Client: My target is ferrous ion uptake protein A from the Terrabacteria group: MTLDQTKPGQTFLIRSIDDPAARLAAIRFGIAEGSRASCQTVLPGGPVVVRKGKQEMALGRSLAHRITVELVEG

The starting binder is this nanobody: QVQLVESGGGLVQPGGSLRLSCAASGFNIEDYLMIWVRQAPGKGPEWIAYIDAKDRTGRDDSTKGRFTISRDNAKNTLYLQMTSLKPEDTALYYCARVSTSEPGEYYRGPGTQVTVSS

Predicted complex (target, then binder):
């Protein structure tokens, strides 16, 4: 599934980011393959808010759609 | 304990400017992702801008760069600088902090009304 399909409270592992532009953009948020994070909330028509460690970050829907995740507890 | 109180709204003419403030208590805004949202009568909420703990910002393209989010960590206050205001910007504006303990929930203030009318 893709990151934009996650729901608040779901924890996931980043499986792949195959698009090079998306991979570069994700690095700026500290997100790479093997990273563990959770969906904190989804703004209506807006970004997905992801929590990784103590940081919350807003990922645009286009970027989130290009990130493949695997749910790990939910 | 977490409280957000918005201010700075009011009646303004088209083309005008306003700076909205959001005073936070019970937490330090520098540690959280903070957002501005607006809601016009009879419409759903519409996100405007965010600023996160690393000072990364984003804004909804619909405002065409007329709105800028910022904060003053010493005053624990979030700002929204609005310029070139248009009648379609008329709405209740509120700030929010995404809740870390309640996924899908967020703390918000009561909002401040912005009315753009000739």
């Amino acid at each position: 599934m893709t990151l934009d399909q996650t729901k608040p409270g779901q924890t996931f592992l980043i499986r792949s980011i195959d698009d090079p532009a998306a991979r570069l953009a994700a690095i700026r948020f500290g997100i790479a393959e093997g990273s563990r994070a959770s969906c904190q909330t989804v703004l209506p028509g807006g970004p997905v808010v992801v929590r990784k460690g103590k940081q919350e970050m807003a990922l645009g829907r286009s970027l989130a759609h290009r990130i493949t995740v695997e749910l790990v507890e939910g | 304990q977490v409280q957000l109180v918005e201010s700075g709204g009011g009646l303004v003419q088209p083309g005008g400017s306003l700076r909205l403030s959001c005073a936070a208590s019970g937490f330090n805004i520098e540690d959280y992702l903070m957002i501005w949202v607006r809601q016009a009568p009879g419409k759903g909420p519409e996100w405007i801008a965010y600023i996160d703990a690393k000072d990364r910002t984003g804004r909804d393209d619909s405002t065409k760069g007329r709105f800028t989010i910022s904060r003053d960590n010493a005053k624990n206050t979030l700002y929204l600088q609005m310029t070139s205001l248009k009648p379609e910007d008329t709405a209740l504006y509120y700030c929010a902090r995404v809740s870390t303990s309640e996924p899908g929930e967020y703390y918000r203030g009561p909002g401040t009304q912005v009315t753009v009318s000739s």

Where do they meet?

Consultant: Mostly along the target's strands, where hydrophobic L43, P47, V49, M57 and A58 lie beside polar Q40, T41 and Q55 and charged R51 and E56. Target P8 and G9 in a loop, and R28 and F29 in a helix, extend the site. Numbering runs sequentially along each chain rather than following an antibody scheme. All the structures and outcomes here are computed predictions of the interface, not measurements.

Client: What does Y32N/L33N/K54N do as a first step?

Consultant: Predicted affinity decreases. Binder L33 in CDR1 originally rests against target V49, E56, M57 and A58, and binder K54 in CDR2 against target Q55, while Y32 has no steady partner. The variant cannot be placed reliably. Making L33 polar may cost hydrophobic packing, but its effect is not isolated.

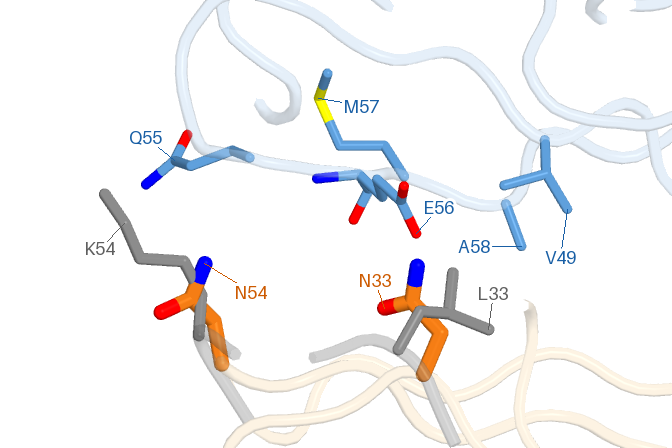
L33N and K54N are shown with old side chains in gray, new ones in orange, and target V49, Q55, E56, M57 and A58 in blue. Throughout, dashed lines are the polar contacts of just the one model drawn; a bond that most other predictions lack is treated as absent in the text.

Client: Back on the starting design, what about G104L in CDR3?

Consultant: It scores far below the running best. Binder G104 makes a backbone-to-backbone hydrogen bond with target Q40, and with leucine the binding geometry becomes uncertain. A bulky, nonpolar group probably fits poorly where the two backbones come so close.

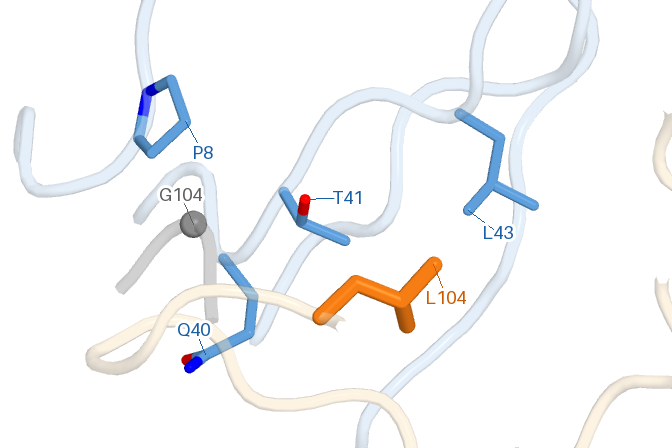
G104L is overlaid on the earlier pose near target P8, Q40, T41 and L43.

Client: And Y32T/L33I/P103I?

Consultant: The modelled interface deteriorates sharply. Besides reshaping L33, this step removes the CDR3 proline that sits against target P8 and G9. No dependable pose emerges. Losing the proline's rigidity could loosen the loop, though either CDR1 mutation may contribute.

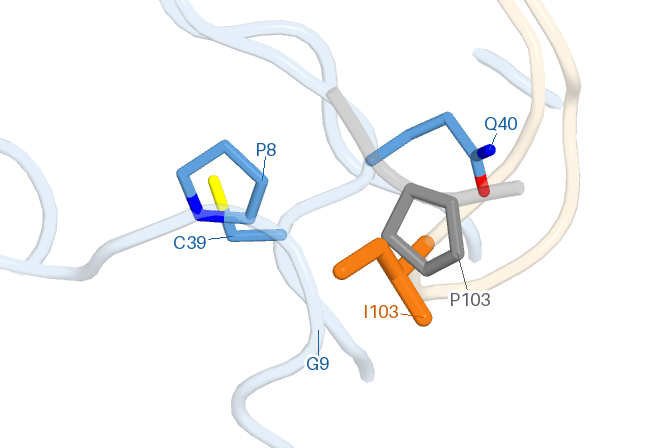
P103I is placed on the earlier pose beside target P8, G9 and Q40.

Client: How does P103Y fare alone?

Consultant: Predicted affinity decreases greatly. The tyrosine's contacts cannot be trusted, but as a single mutation it shows that position 103 matters. I infer that proline's compact ring, its fixed backbone or both suit the target loop at P8 and G9.

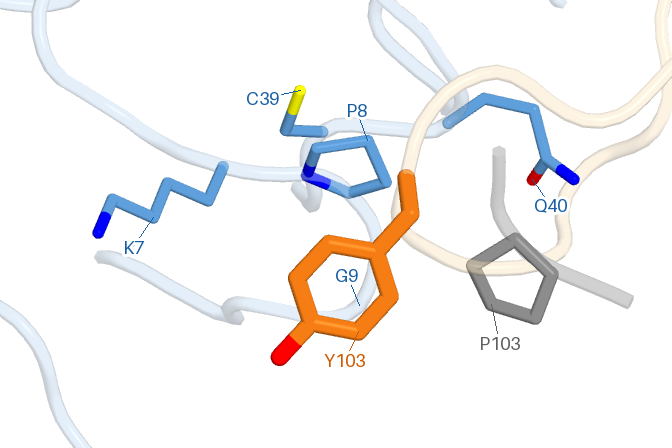
P103Y is superimposed on the earlier pose near target K7, P8, G9 and Q40.

Client: What happens with G104N?

Consultant: It scores about level with the running best and is not kept. Asparagine preserves the backbone bond to target Q40, meets target P8 and hydrogen-bonds to target T41, while binder E102 gains a backbone bond to Q40. However, binder L33 loses target M57 and A58, and binder V98 loses target V49. The gains and losses seem to cancel.

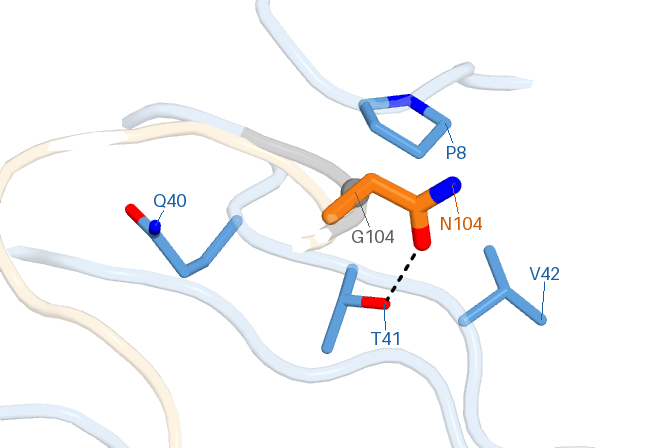
G104N appears with target P8, Q40, T41 and V42.

Client: What about K54L in CDR2?

Consultant: Predicted affinity is essentially unchanged, so lysine stays. It leans on target Q55, whereas leucine only grazes that residue. This suggests that neither the contact nor the positive charge contributes much.

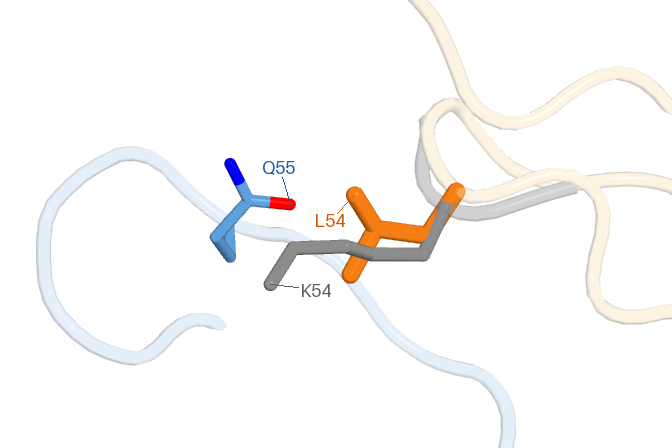
K54L is shown beside target Q55.

Client: How about V98I/E102L/G104Y, all in CDR3?

Consultant: That scores far below the running best. Binder V98 originally contacts target Q40, T41, V49 and E56, while E102 brushes Q40 and G104 bonds to it. The variant's placement is unresolved. Tyrosine at 104 may repeat leucine's problem, but the three effects cannot be separated.

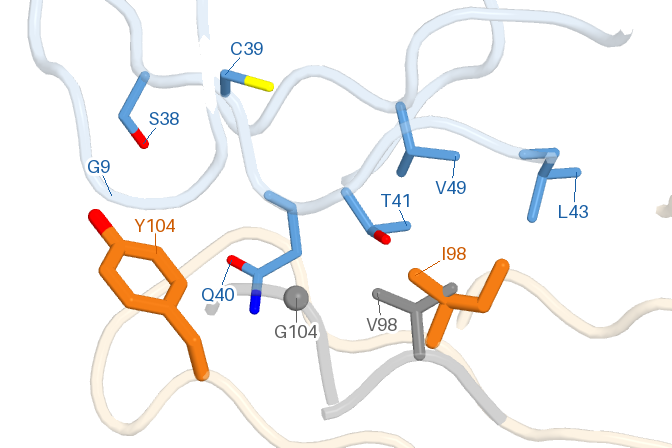
G104Y and V98I are overlaid on the earlier pose near target Q40, T41, L43 and V49.

Client: What does L33V/Y50R/S99R give?

Consultant: A large decrease in predicted affinity. Binder L33 and the CDR2 residue Y50 both cover target A58, and S99 in CDR3 bonds through its backbone to target Q40. Without a reliable new pose, I can only suggest that a shorter side chain and added charge suit the hydrophobic patch poorly.

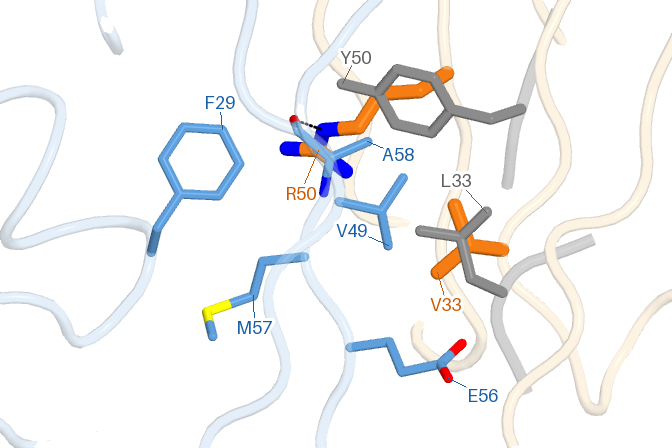
L33V and Y50R are shown with target F29, V49, M57 and A58.

Client: And S99H by itself?

Consultant: The modelled interface holds about steady, and serine stays. Histidine makes the same hydrogen bond to target Q40, as a backbone bond needs no particular side chain. It adds no contact, and binder V98 slips off target V49.

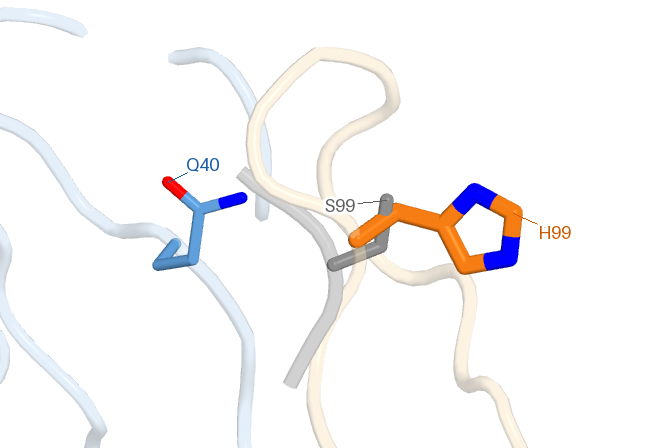
S99H appears next to target Q40.

Client: What comes of P103Y/G104F?

Consultant: Predicted affinity decreases steeply. Two aromatic rings replace the small residues that meet target P8, G9 and Q40, and the model finds no convincing arrangement. P103Y already does comparable harm alone, so the phenylalanine's share is unknown.

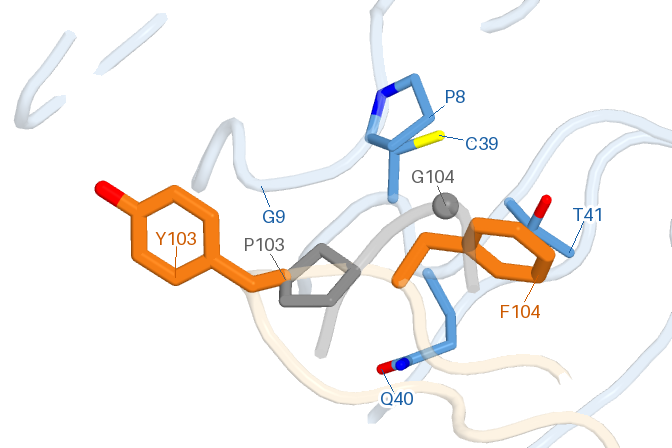
P103Y and G104F are set on the earlier pose beside target P8, G9, Q40 and T41.

Client: Suppose the step is L33I/D52W/T100N?

Consultant: It scores far below the running best. Beforehand, binder L33 occupies the hydrophobic patch, D52 in CDR2 skims target E56 and M57, and T100 in CDR3 lies against target R51. The new contacts are uncertain. Tryptophan might crowd the target strand, or isoleucine's branching might spoil the fit at 33.

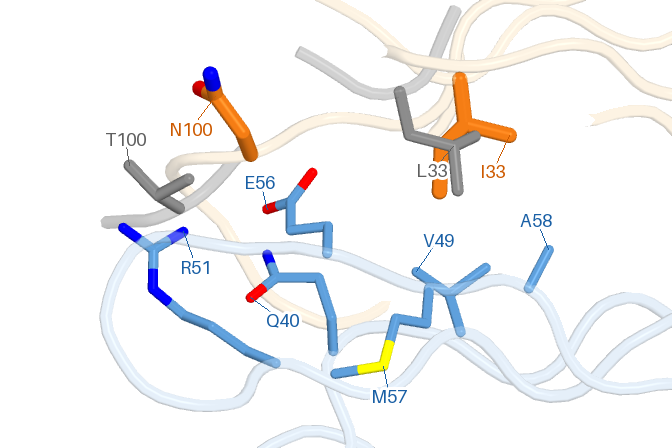
L33I and T100N are shown with target V49, R51, E56, M57 and A58.

Client: What about K54G/T100E?

Consultant: The modelled interface deteriorates. The original residues touch target Q55 and R51 respectively, and the variant has no trustworthy pose. Glutamate could in principle pair with target R51, but target E56 is also nearby and may repel it. The glycine could play a part too.

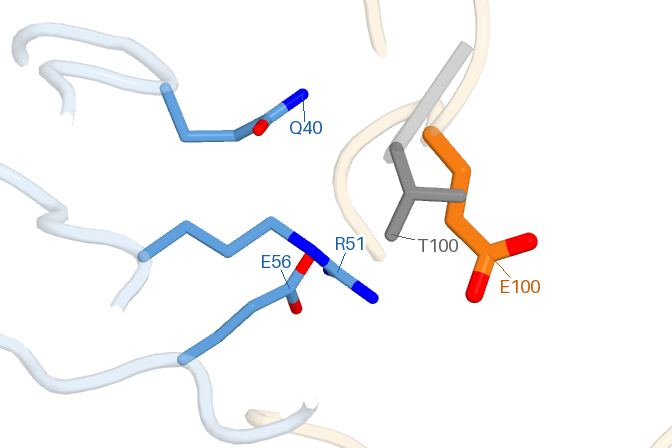
T100E appears with target Q40, R51 and E56.

Client: How does L33H/I35M do in CDR1?

Consultant: Predicted affinity decreases by a wide margin. Binder I35 rests on target L43, extending the hydrophobic contact that L33 makes around target V49. Where the replacements sit is unclear, but polar histidine and flexible methionine may match that surface less well.

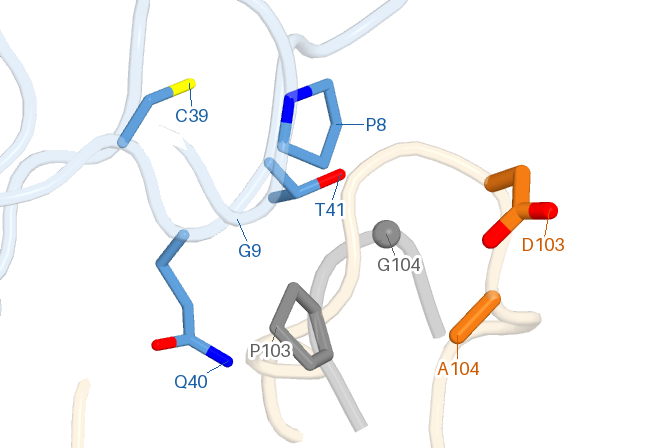
P103D and G104A are overlaid on the earlier pose near target P8, G9, Q40 and T41.

Client: Those two mutations belong to the step just before it, S101R/P103D/G104A. How does that one fare?

Consultant: It also scores far below the running best. Binder S101 hardly reaches target Q40, while P103 and G104 hold CDR3 against target P8, G9 and Q40. The variant's orientation is doubtful. Replacing both proline and glycine plausibly changes the loop's shape.

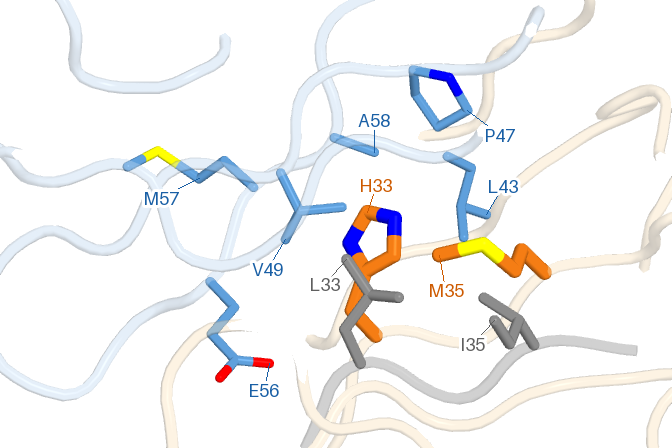
L33H and I35M are shown with target L43, P47, V49 and A58.

Client: And L33G/R56Y/T100N?

Consultant: The modelled interface deteriorates severely. Glycine removes the L33 side chain, and asparagine replaces the threonine beside target R51. Tyrosine displaces binder R56 in CDR2, which bonds to the backbone of target R28 and lies on target F29. With no credible pose, any of these could be responsible.

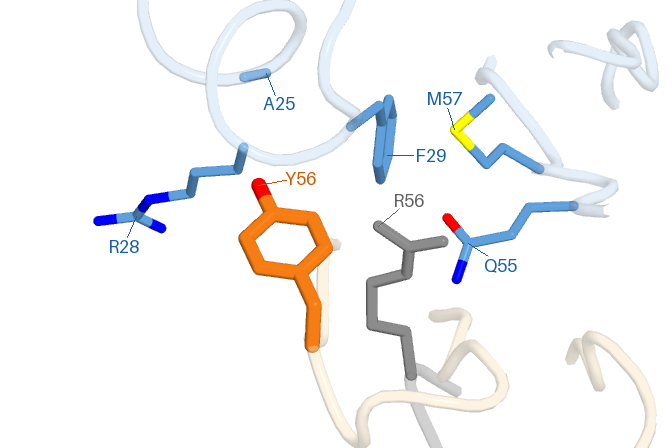
R56Y appears with target A25, R28, F29 and M57.

Client: What does T100R do?

Consultant: Predicted affinity increases, making this the running best. Like threonine, arginine contacts target R51, but it also reaches target E56 and forms a salt bridge. That pairing apparently outweighs both the nearby positive charge of R51 and binder V98 losing target T41 and V49.

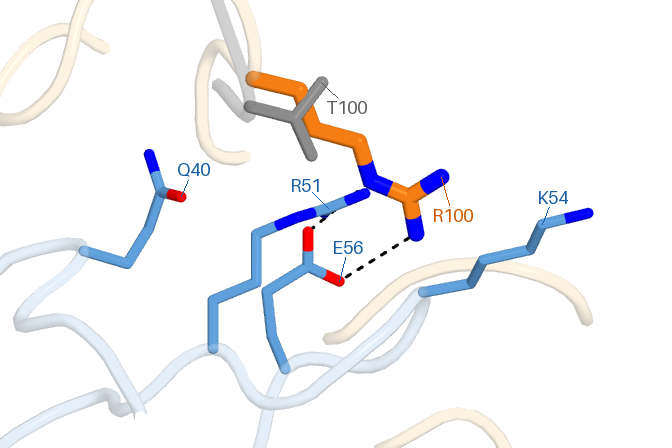
T100R is shown with target Q40, R51, K54 and E56.

Client: With R100 carried forward, what about I29F/A53S/V98L?

Consultant: It scores above the running best, and all three mutations are kept. Binder L98 covers target T41 and V49, where valine meets Q40 and E56. In CDR2, A53 has no steady contact, but S53 touches target Q55 and hydrogen-bonds to the backbone of target E56 through both backbone and side chain. Binder position 29 has no stable partner either way.

Elsewhere, binder D31 gains target K54 and E56, and Y32 gains E56, while L33 loses target E56 and M57, and W47 loses target P47. Closer strand pairing and leucine's longer reach may both help, but no single mutation can take the credit.

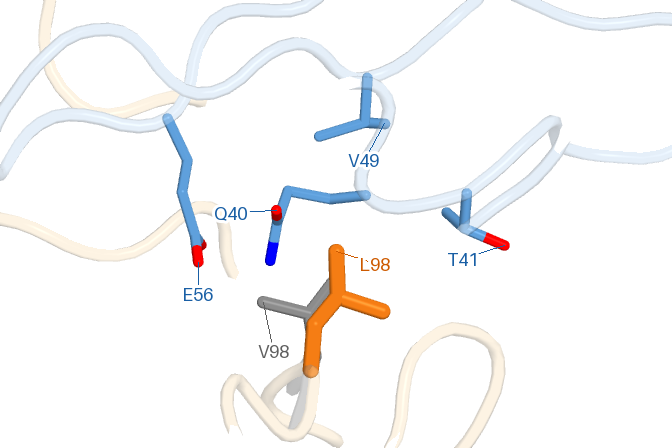
V98L appears with target Q40, T41, V49 and E56.

Client: And K54G/E102R on top of that?

Consultant: The modelled interface improves, and both are kept. Binder K54 gives up a hydrogen bond to target Q55, glycine makes no lasting contact, and position 102 has none before or after. The contacts do not explain this gain.

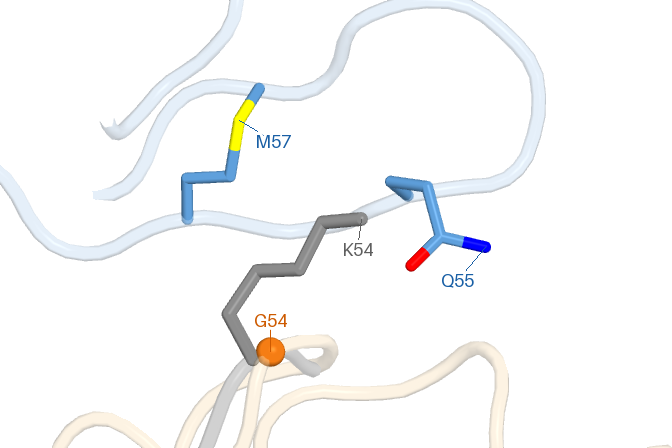
K54G is shown near target Q55 and M57.

Client: Which design is best overall?

Consultant: The one carrying I29F/A53S/K54G/V98L/T100R/E102R, which scores far above the start and has a confidently predicted interface: QVQLVESGGGLVQPGGSLRLSCAASGFNFEDYLMIWVRQAPGKGPEWIAYIDSGDRTGRDDSTKGRFTISRDNAKNTLYLQMTSLKPEDTALYYCARLSRSRPGEYYRGPGTQVTVSS

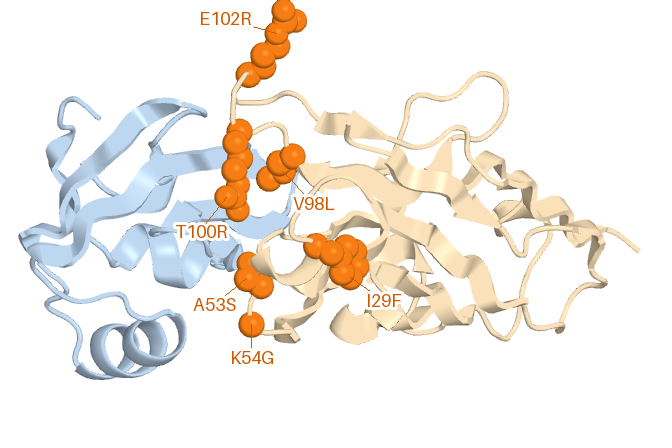
The whole final complex shows the target in pale blue, the binder in pale orange and the changed side chains as orange spheres.

Client: So what does this target want from a binder?

Consultant: The predictions favor hydrophobic cover over its strands: binder L33 on target V49 and A58, L98 on target T41 and V49, and aromatic W47 and Y50 around target P47. Beside that patch they favor polar partners for target E56. Arginine at binder 100 pairs with its charge, the only gain traced to one mutation, and a small serine at 53 bonds to its backbone. In CDR3, compact P103 fits target P8 and G9, while G104 bonds to target Q40.

Binder positions 54 and 99 look more tolerant, and 104 accepts asparagine. The predictions argue directly against tyrosine at 103 and leucine at 104. They also discourage replacing L33 or putting glutamate or asparagine at 100, though that evidence comes only from combined mutations.